Student: What surface does this nanobody cover on its target, the mRNA interferase HigB from Desulfovibrionales?
The target sequence is MAGMNVLSRKTLNCYCEKYAEARGNLLAWYDLVSKKRYANHAELKKDFPSADHIGGTRYVFNIKGNNFRLIVWIRFEVGQMYVKWFGTHAEYDKIKAAEVPYDDPCH
The starting nanobody is QVQLVESGGGLVQAGGSLRLSCAASRRTFNIVAMAWFRQAPGKEREFVAKIYWAMDYTTYGDSVKGRFTISRDKGKNTVYLQMDSLKPEDTAVYYCAARKIRLDDDDDDEYDYWGQGTQVTVSS

Modelled complex:
């Protein structure tokens, strides 16, 4: 039973270090999606009702209630999730989520 | 190391209810999820329910969906299994299990810590 391929674990680890208070919540998200395959947005919303499509292949998840936002590219047809950006609600309000480039938290 | 201790098992008549508890040692902050499994004599261990520690997500085995409810109390480092509308086929040893937080390989249903089990017997 293959789940979504989440790229990359290194990126997630660096966000966990940057936002220690959200580490458990972000890694719970990873654990769930890495063990379950989603064919489309409707299937994803069954597990993540607050997940939203924000344009193109970009989706946003709420992490730790409404305190954090995670922006992910999702290619459902090949089962890939690419982590683009993670930050606080306040930081999210200051970016253009549909256009934000890959945020490299490891540097 | 996390130690898990189940309690609340016993004998109950069909249609009755039981609530199982699984107390975890004080190191639950490294746990991503907790689960209940059960095993009847001569049968394979069966998944019952899973709950994520840091997010509001639960799953249930098909045979118990709608009758059993998993919950947790983070303050007490405890998970619960409320078992309603019990049937004789629910008779089994129930085990609590915990999965560590990690970013490793995606091995399905691997749990790092297991309790010793508590017996549930449902009479007809």
């Amino acid at each position: 039973m293959a789940g979504m391929n989440v790229l990359s674990r290194k990126t997630l680890n660096c966000y966990c270090e940057k936002y220690a208070e959200a580490r458990g919540n972000l890694l719970a998200w990873y654990d769930l999606v890495s063990k379950k395959r989603y064919a489309n947005h409707a299937e994803l919303k069954k597990d993540f009702p607050s997940a939203d499509h924000i344009g193109g292949t970009r989706y946003v998840f709420n992490i730790k209630g409404n305190n954090f936002r995670l922006i992910v590219w999702i290619r459902f047809e090949v089962g890939q999730m690419y982590v683009k950006w993670f930050g606080t609600h306040a930081e999210y309000d200051k970016i253009k989520a549909a256009e934000v480039p890959y945020d490299d938290p490891c540097h | 190391q996390v130690q898990l201790v189940e309690s609340g098992g016993g004998l109950v008549q069909a249609g009755g209810s039981l609530r199982l508890s699984c107390a975890a040692s004080r190191r639950t902050f490294n746990i991503v999820a907790m689960a209940w499994f059960r095993q009847a004599p001569g049968k394979e261990r069966e998944f019952v329910a899973k709950i994520y520690w840091a997010m509001d997500y639960t799953t249930y085995g098909d045979s118990v969906k709608g009758r059993f409810t998993i919950s947790r109390d983070k303050g007490k480092n405890t998970v619960y299994l409320q078992m309603d509308s019990l049937k004789p086929e629910d008779t089994a040893v129930y085990y609590c299990a915990a999965r560590k937080i990690r970013l490793d390989d995606d091995d399905d249903d691997e749990y790092d810590y297991w309790g010793q089990g508590t017996q549930v017997t449902v009479s007809s």

Tutor: A mostly helical patch. The binder's CDR2 lies over target Ala28, Asp31, Leu32 and Asp47, while CDR3 reaches target Arg9, Leu27 and Tyr30. Structures and binding outcomes alike are computed, not measured. Numbering is sequential along each chain, and every substitution is in the binder.

Student: Would adopting Tyr52→His with Tyr57→Val improve on the start?

Tutor: No, a large setback is predicted. In CDR2, Tyr52 hydrogen-bonds to target Asp31 and Tyr57 to target Asp47, and both rings rest on target Leu32. The variant has no reliable placement, and either change could be responsible.

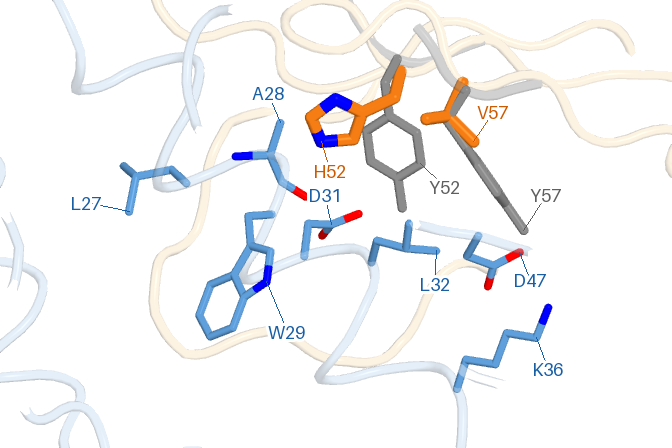
Tyr52→His and Tyr57→Val on the earlier pose, near target Asp31, Leu32 and Asp47, with old side chains gray, new ones orange and target residues blue. In every panel, a dashed line is a polar contact in that particular model; the text follows the consensus of the predictions, so the two can differ.

Student: Is Asp108→Lys an improvement over the starting design?

Tutor: Yes, a predicted improvement, and it carries forward. This CDR3 position only grazes target Lys35 either way, so its contacts don't explain the gain. Elsewhere, binder Tyr52 gains a hydrogen bond to the target's Leu32 backbone, while binder Tyr57 loses its bond to target Asp47.

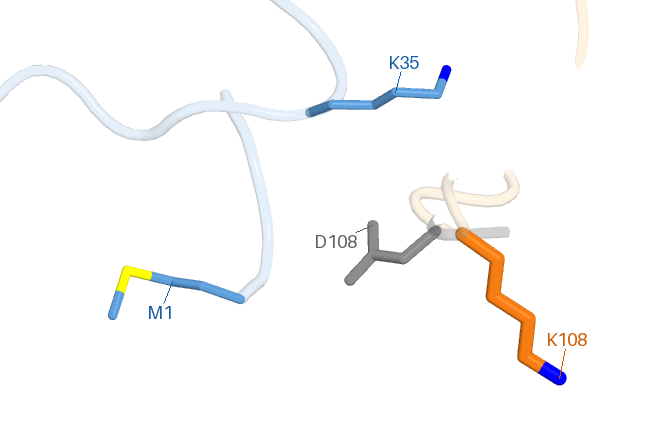
Asp108→Lys with target Met1 and Lys35.

Student: Is binding diminished by Met55→Phe with Ile101→Leu?

Tutor: Yes, greatly, in the prediction. Met55 in CDR2 lies against target Ala28, Trp29 and Leu32, and Ile101 in CDR3 against target Leu27. No dependable pose emerges. A rigid ring may fit poorly where flexible methionine sits, but the pairing leaves that open.

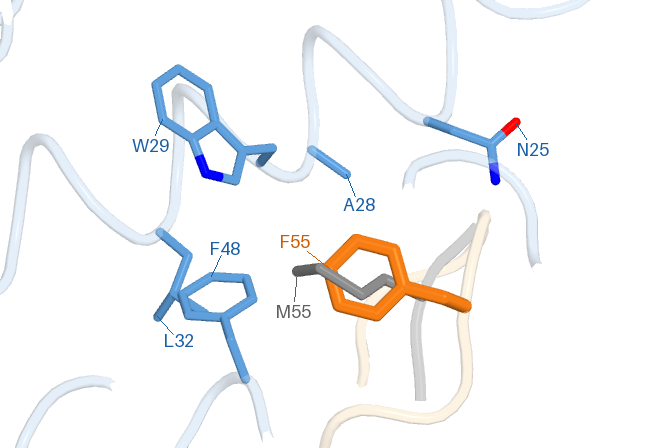
Met55→Phe with target Ala28, Trp29, Leu32 and Phe48.

Student: Suppose I introduce Tyr57→Lys and Ile101→Phe. What happens?

Tutor: Predicted binding drops sharply. Tyr57 now hydrogen-bonds to target Lys36, which a lysine might repel, and phenylalanine adds bulk where Ile101 meets target Leu27. The model cannot place this variant with confidence.

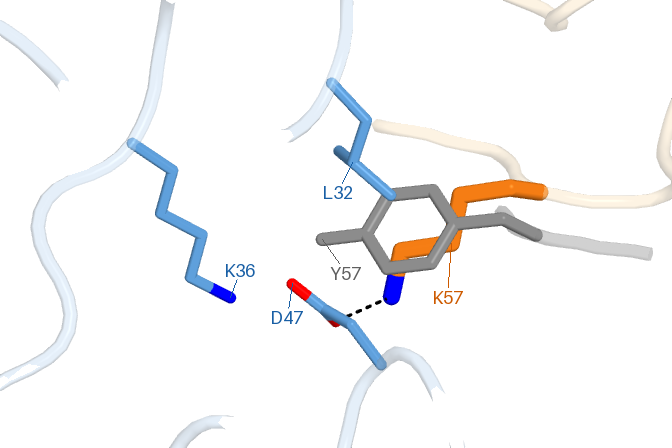
Tyr57→Lys with target Leu32, Lys36 and Asp47.

Student: Does Met55→Leu with Asp107→Asn raise, lower or preserve binding?

Tutor: It raises predicted binding, and both are kept. Leu55 stays on target Ala28 and Leu32 and trades Trp29 for Phe48, a hydrophobic setting that plausibly suits it. In CDR3, Asp107 bonds to the target's Ala2 backbone, whereas Asn107 brushes target Ser34 and Lys35. Neither can be credited alone.

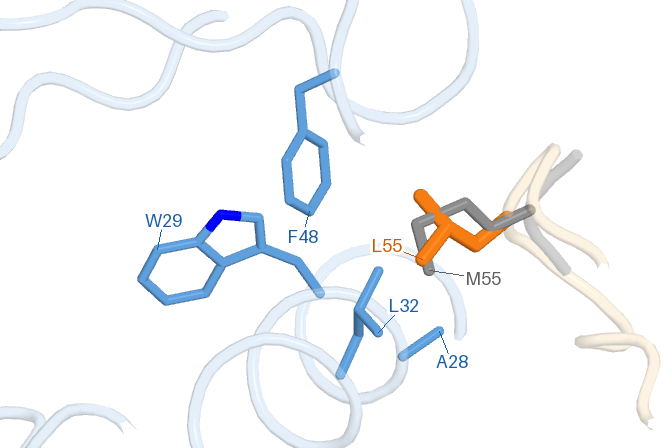
Met55→Leu with target Ala28, Trp29, Leu32 and Phe48.

Student: Would Tyr57→Arg with Arg102→Lys improve on the best design so far?

Tutor: No, it is a major predicted setback, with no trustworthy pose. Arg102 in CDR3 hardly reaches target Tyr30, so I suspect position 57, where a positive charge replaces the hydrogen-bond partner of target Lys36.

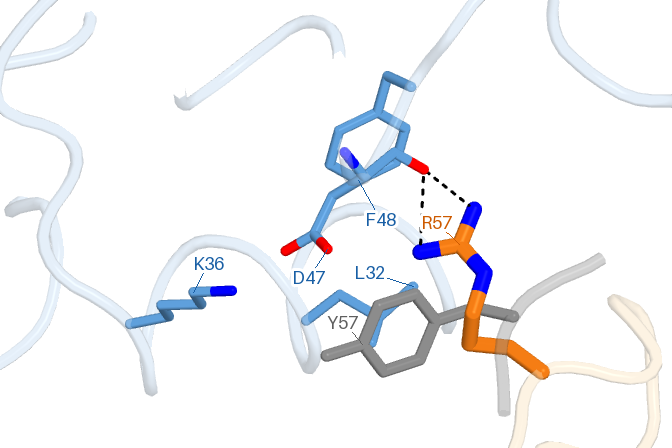
Tyr57→Arg with target Leu32, Lys36 and Asp47.

Student: Is Asp105→Phe with Lys108→Asn an improvement?

Tutor: No, the model calls it a long step backward. Asp105 in CDR3 touches target Arg9, while Phe105 spreads across target Arg9, Leu12, Asn13, Cys16, Leu27 and Tyr30. Position 108 still skims target Lys35. However, binder Leu103 loses its packing against Arg9, and binder Lys50 its salt bridge to target Asp31. The ring may be disturbing existing contacts, though Asn108 could contribute.

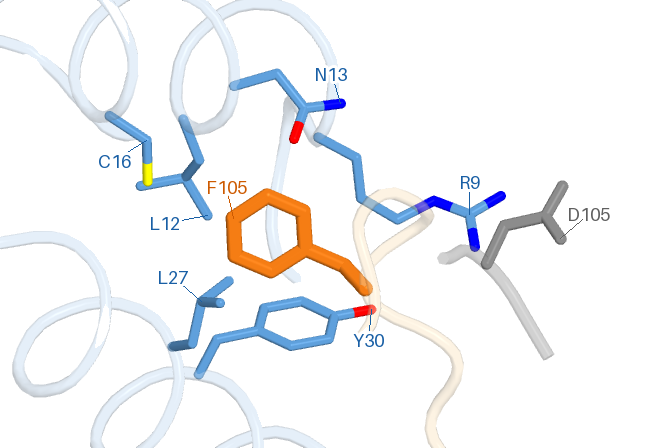
Asp105→Phe near target Arg9, Leu12, Leu27 and Tyr30, with the old binder laid onto the new pose.

Student: Does Tyr52→Val diminish binding?

Tutor: Yes, severely, by prediction. Tyr52 covers target Ala28, Asp31 and Leu32, hydrogen-bonding to Asp31 and the Leu32 backbone. Valine has neither the reach nor the hydroxyl, which probably explains why no convincing pose is found.

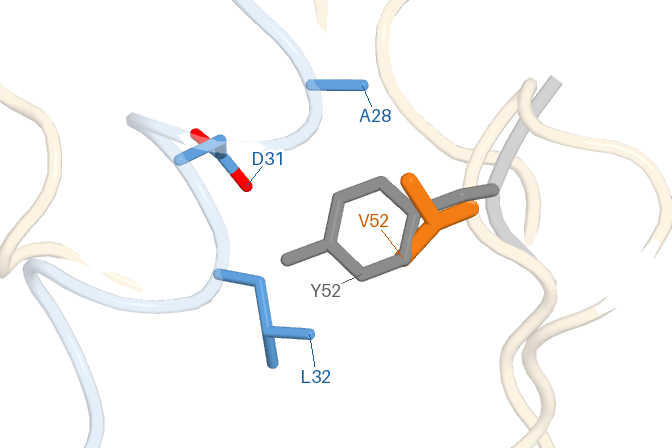
Tyr52→Val on the earlier pose, with target Ala28, Asp31 and Leu32.

Student: What happens if I introduce Tyr52→Phe and Asp105→Ser?

Tutor: Expected binding falls steeply, and the placement becomes uncertain. Phenylalanine keeps the ring but lacks a hydroxyl to offer target Asp31. That may matter, but serine also removes a negative charge beside target Arg9.

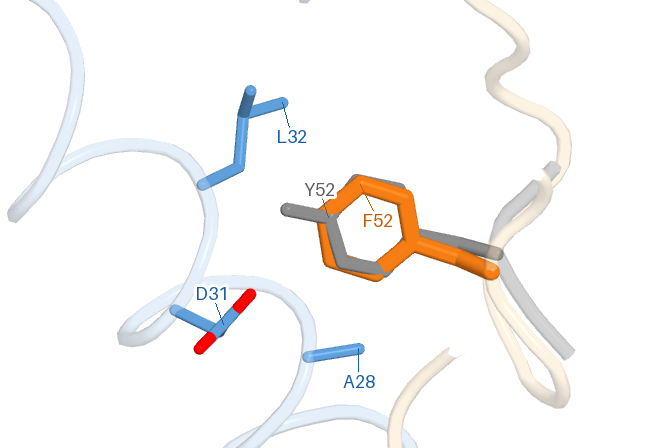
Tyr52→Phe with target Ala28, Asp31 and Leu32.

Student: Does Lys100→Arg with Ile101→Leu raise, lower or preserve binding?

Tutor: It raises it in the model, and both carry forward. Position 100 in CDR3 makes no lasting target contact either way. Leu101 keeps target Leu27 and adds Gly24, where the absent side chain may let it nestle against the helix, although Arg100 could help indirectly. Leucine's presence here also points to Phe55 as the likelier problem in that earlier pair.

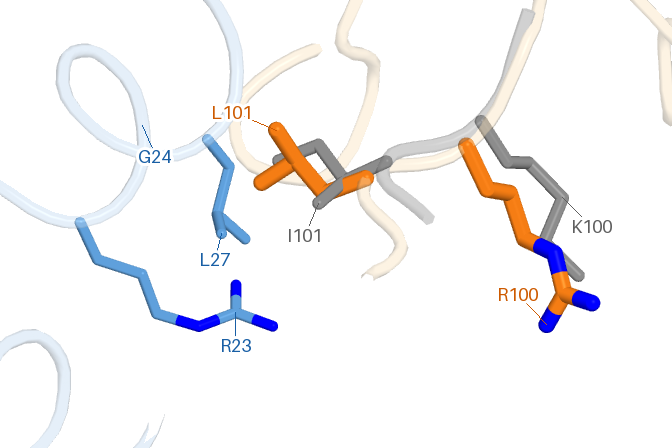
Ile101→Leu and Lys100→Arg with target Arg23, Gly24 and Leu27.

Student: Would switching to Tyr57→Phe with Leu101→His be an improvement?

Tutor: No, a large setback is computed. Phe57 still touches target Leu32 and Asp47 but cannot hydrogen-bond to Lys36. His101 keeps target Gly24 and Leu27, though it is more polar. The bonds from binder Lys50 to target Asp31 and binder Tyr52 to target Leu32 also disappear.

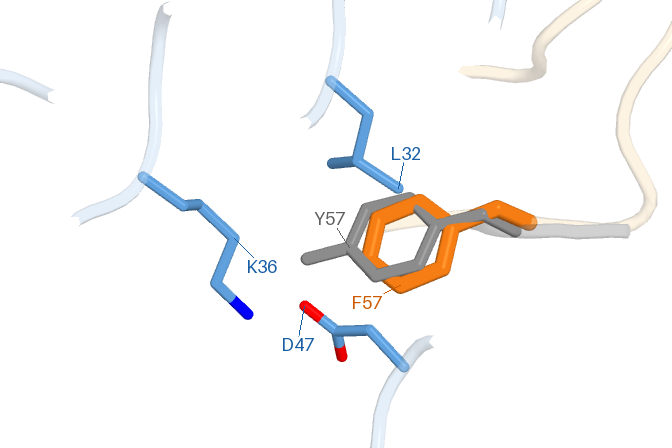
Tyr57→Phe with target Leu32, Lys36 and Asp47.

Student: Is Tyr52→Lys with Asp104→Glu better than the best design so far?

Tutor: No, it is predicted to be far worse, with no settled pose. Lysine could pair with target Asp31 but lacks tyrosine's flat face. Asp104 in CDR3 bonds to target Tyr30 through a backbone hydrogen bond, which glutamate might preserve, so losing Tyr52 seems the likelier cause.

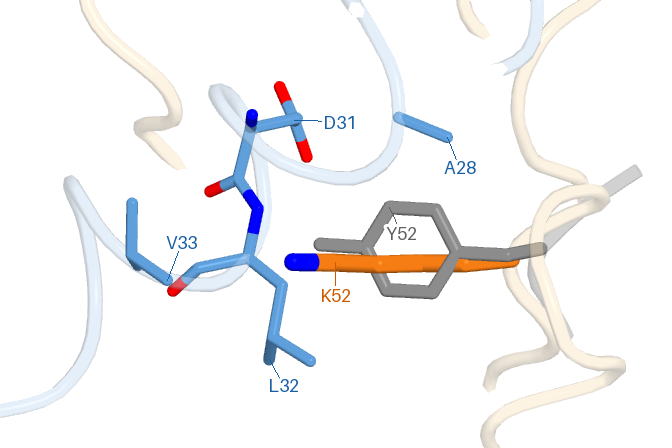
Tyr52→Lys on the earlier pose, with target Ala28, Asp31 and Leu32.

Student: Is binding diminished in the Leu55→Val variant?

Tutor: Yes, the predicted loss is large, and the model finds no firm placement. Leu55 spans target Ala28, Leu32 and Phe48. Valine is also hydrophobic, but probably too short to bridge them.

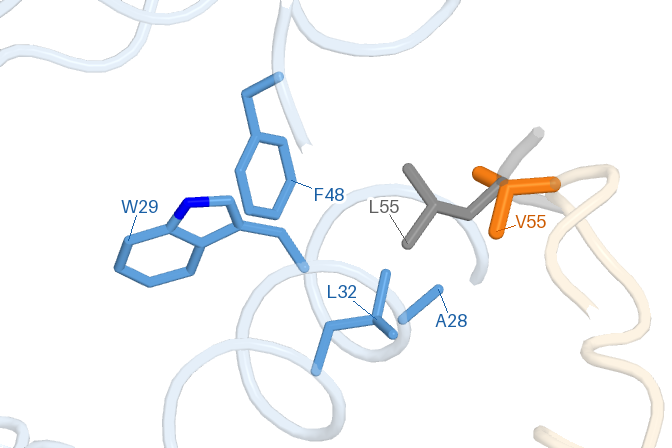
Leu55→Val with target Ala28, Leu32 and Phe48.

Student: Say I introduce Tyr57→Leu and Leu103→Ile. What happens?

Tutor: Modelled binding decreases greatly, leaving no credible pose. Leu103 in CDR3 nestles among target Arg9, Leu12, Asn13, Leu27 and Tyr30, where isoleucine's different branching might fit badly. But Leu57 also cannot bond to target Lys36, so the causes are entangled.

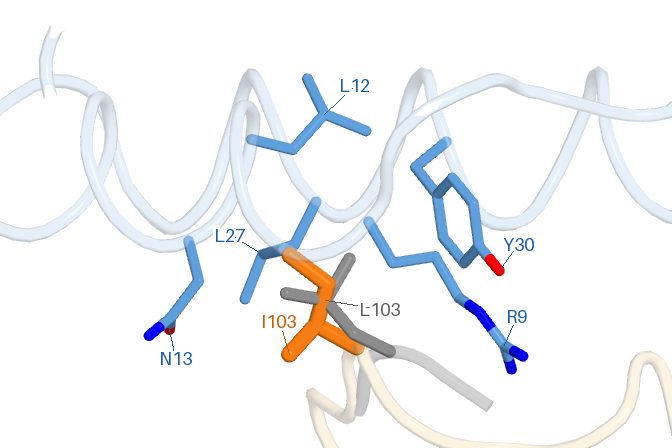
Leu103→Ile with target Arg9, Leu12, Asn13, Leu27 and Tyr30.

Student: Does Tyr57→Ile raise, lower or preserve binding?

Tutor: It lowers predicted binding substantially. Ile57 retains target Leu32 and Asp47 and picks up Phe48, but binder Leu55 loses Phe48, and the bond to target Lys36 is gone. Hydrophobic contact alone seems insufficient here.

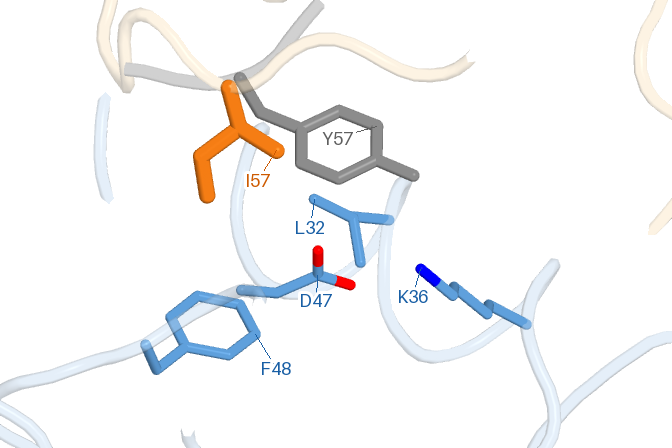
Tyr57→Ile with target Leu32, Lys36, Asp47 and Phe48.

Student: Would Tyr57→Val alone improve on the best design so far?

Tutor: No, it is a big setback in the prediction. Valine touches target Leu32 and Asp47 without bonding to Lys36. Binder Asp105 gains a backbone hydrogen bond with target Arg9, but binder Lys50 loses target Asp31, and binder Tyr52 loses target Ala28 and its bond to Leu32. Tyr57 may therefore steady its CDR2 neighbors.

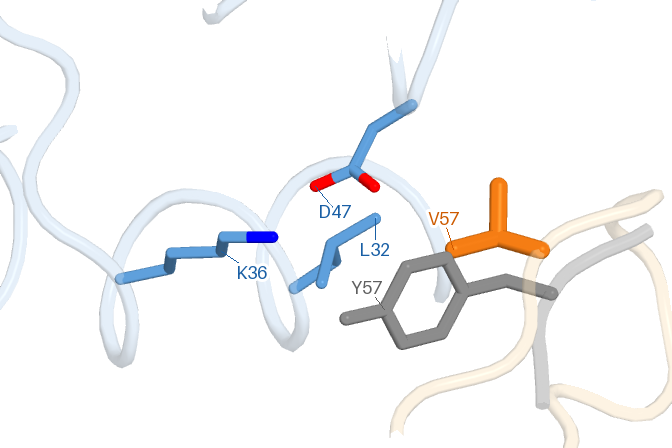
Tyr57→Val with target Leu32, Lys36 and Asp47.

Student: Is Tyr57→Gln with Asp104→Trp an improvement?

Tutor: No, it is expected to bind much worse, and its pose is unresolved. Glutamine can hydrogen-bond but has no ring to lay on target Leu32. Tryptophan adds bulk where Asp104 bonds to target Tyr30. Either could hurt.

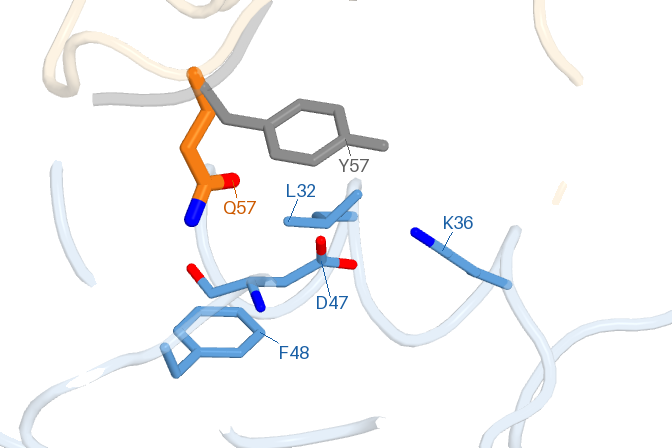
Tyr57→Gln on the earlier pose, with target Leu32, Lys36 and Asp47.

Student: Does Leu103→Lys diminish binding?

Tutor: Yes, heavily, according to the model. Lysine gives up leucine's contacts with target Leu12, Leu27 and Tyr30 and only skims Arg9 and Asn13. Binder Leu101, Asp104 and Asp105 lose contacts too, outweighing, it seems, a new bond from binder Asn30 to target Arg23. A positive charge probably suits neither the hydrophobic patch nor nearby Arg9.

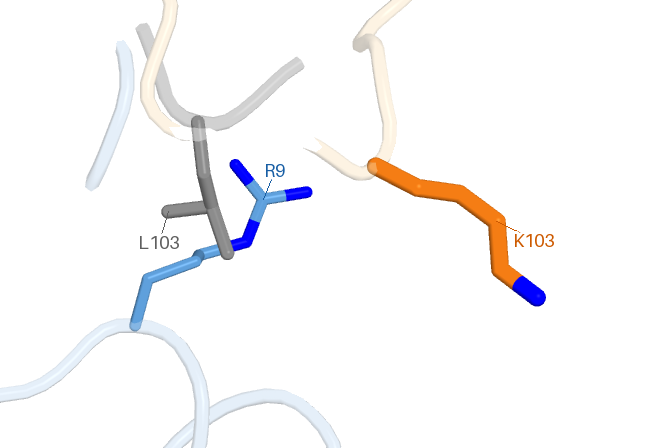
Leu103→Lys near target Arg9, with the old binder laid onto the new pose.

Student: Which design is best overall?

Tutor: The one carrying Met55→Leu, Lys100→Arg, Ile101→Leu, Asp107→Asn and Asp108→Lys. It is predicted to bind far better than the start, with a confidently modelled interface.
Its sequence is QVQLVESGGGLVQAGGSLRLSCAASRRTFNIVAMAWFRQAPGKEREFVAKIYWALDYTTYGDSVKGRFTISRDKGKNTVYLQMDSLKPEDTAVYYCAARRLRLDDDNKDEYDYWGQGTQVTVSS

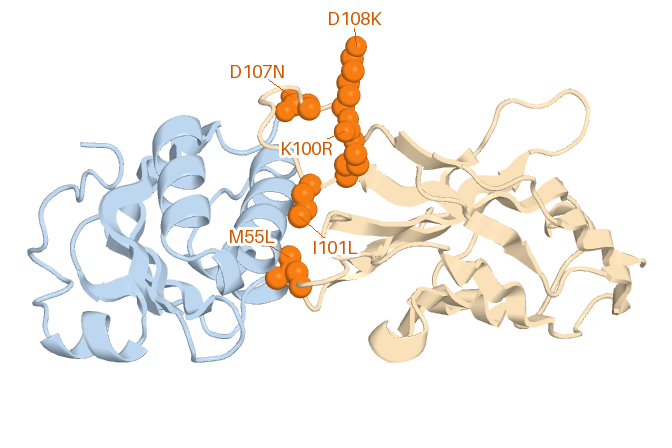
The final complex, with the target pale blue, the binder pale orange and side chains differing from the start as orange spheres.

Student: So what does this target want from a binder?

Tutor: The predictions favor tyrosines at binder positions 52 and 57, apparently combining rings against target Leu32 with hydrogen bonds to target Asp31 and Lys36, respectively. They favor leucine at 55 for target Ala28, Leu32 and Phe48, at 101 for target Gly24 and Leu27, and at 103 for the patch around target Leu12, Leu27 and Tyr30. Salt bridges join binder Lys50 and Arg99 to target Asp31, and binder Asp105 to target Arg9, though their value is not isolated. At binder position 108, lysine is favored over aspartate despite little contact.

They disfavor replacing either tyrosine, shortening 55 to valine or putting a positive charge at 103. Aromatic rings at 55, 101 and 105 are also suspect, though seen only alongside other substitutions.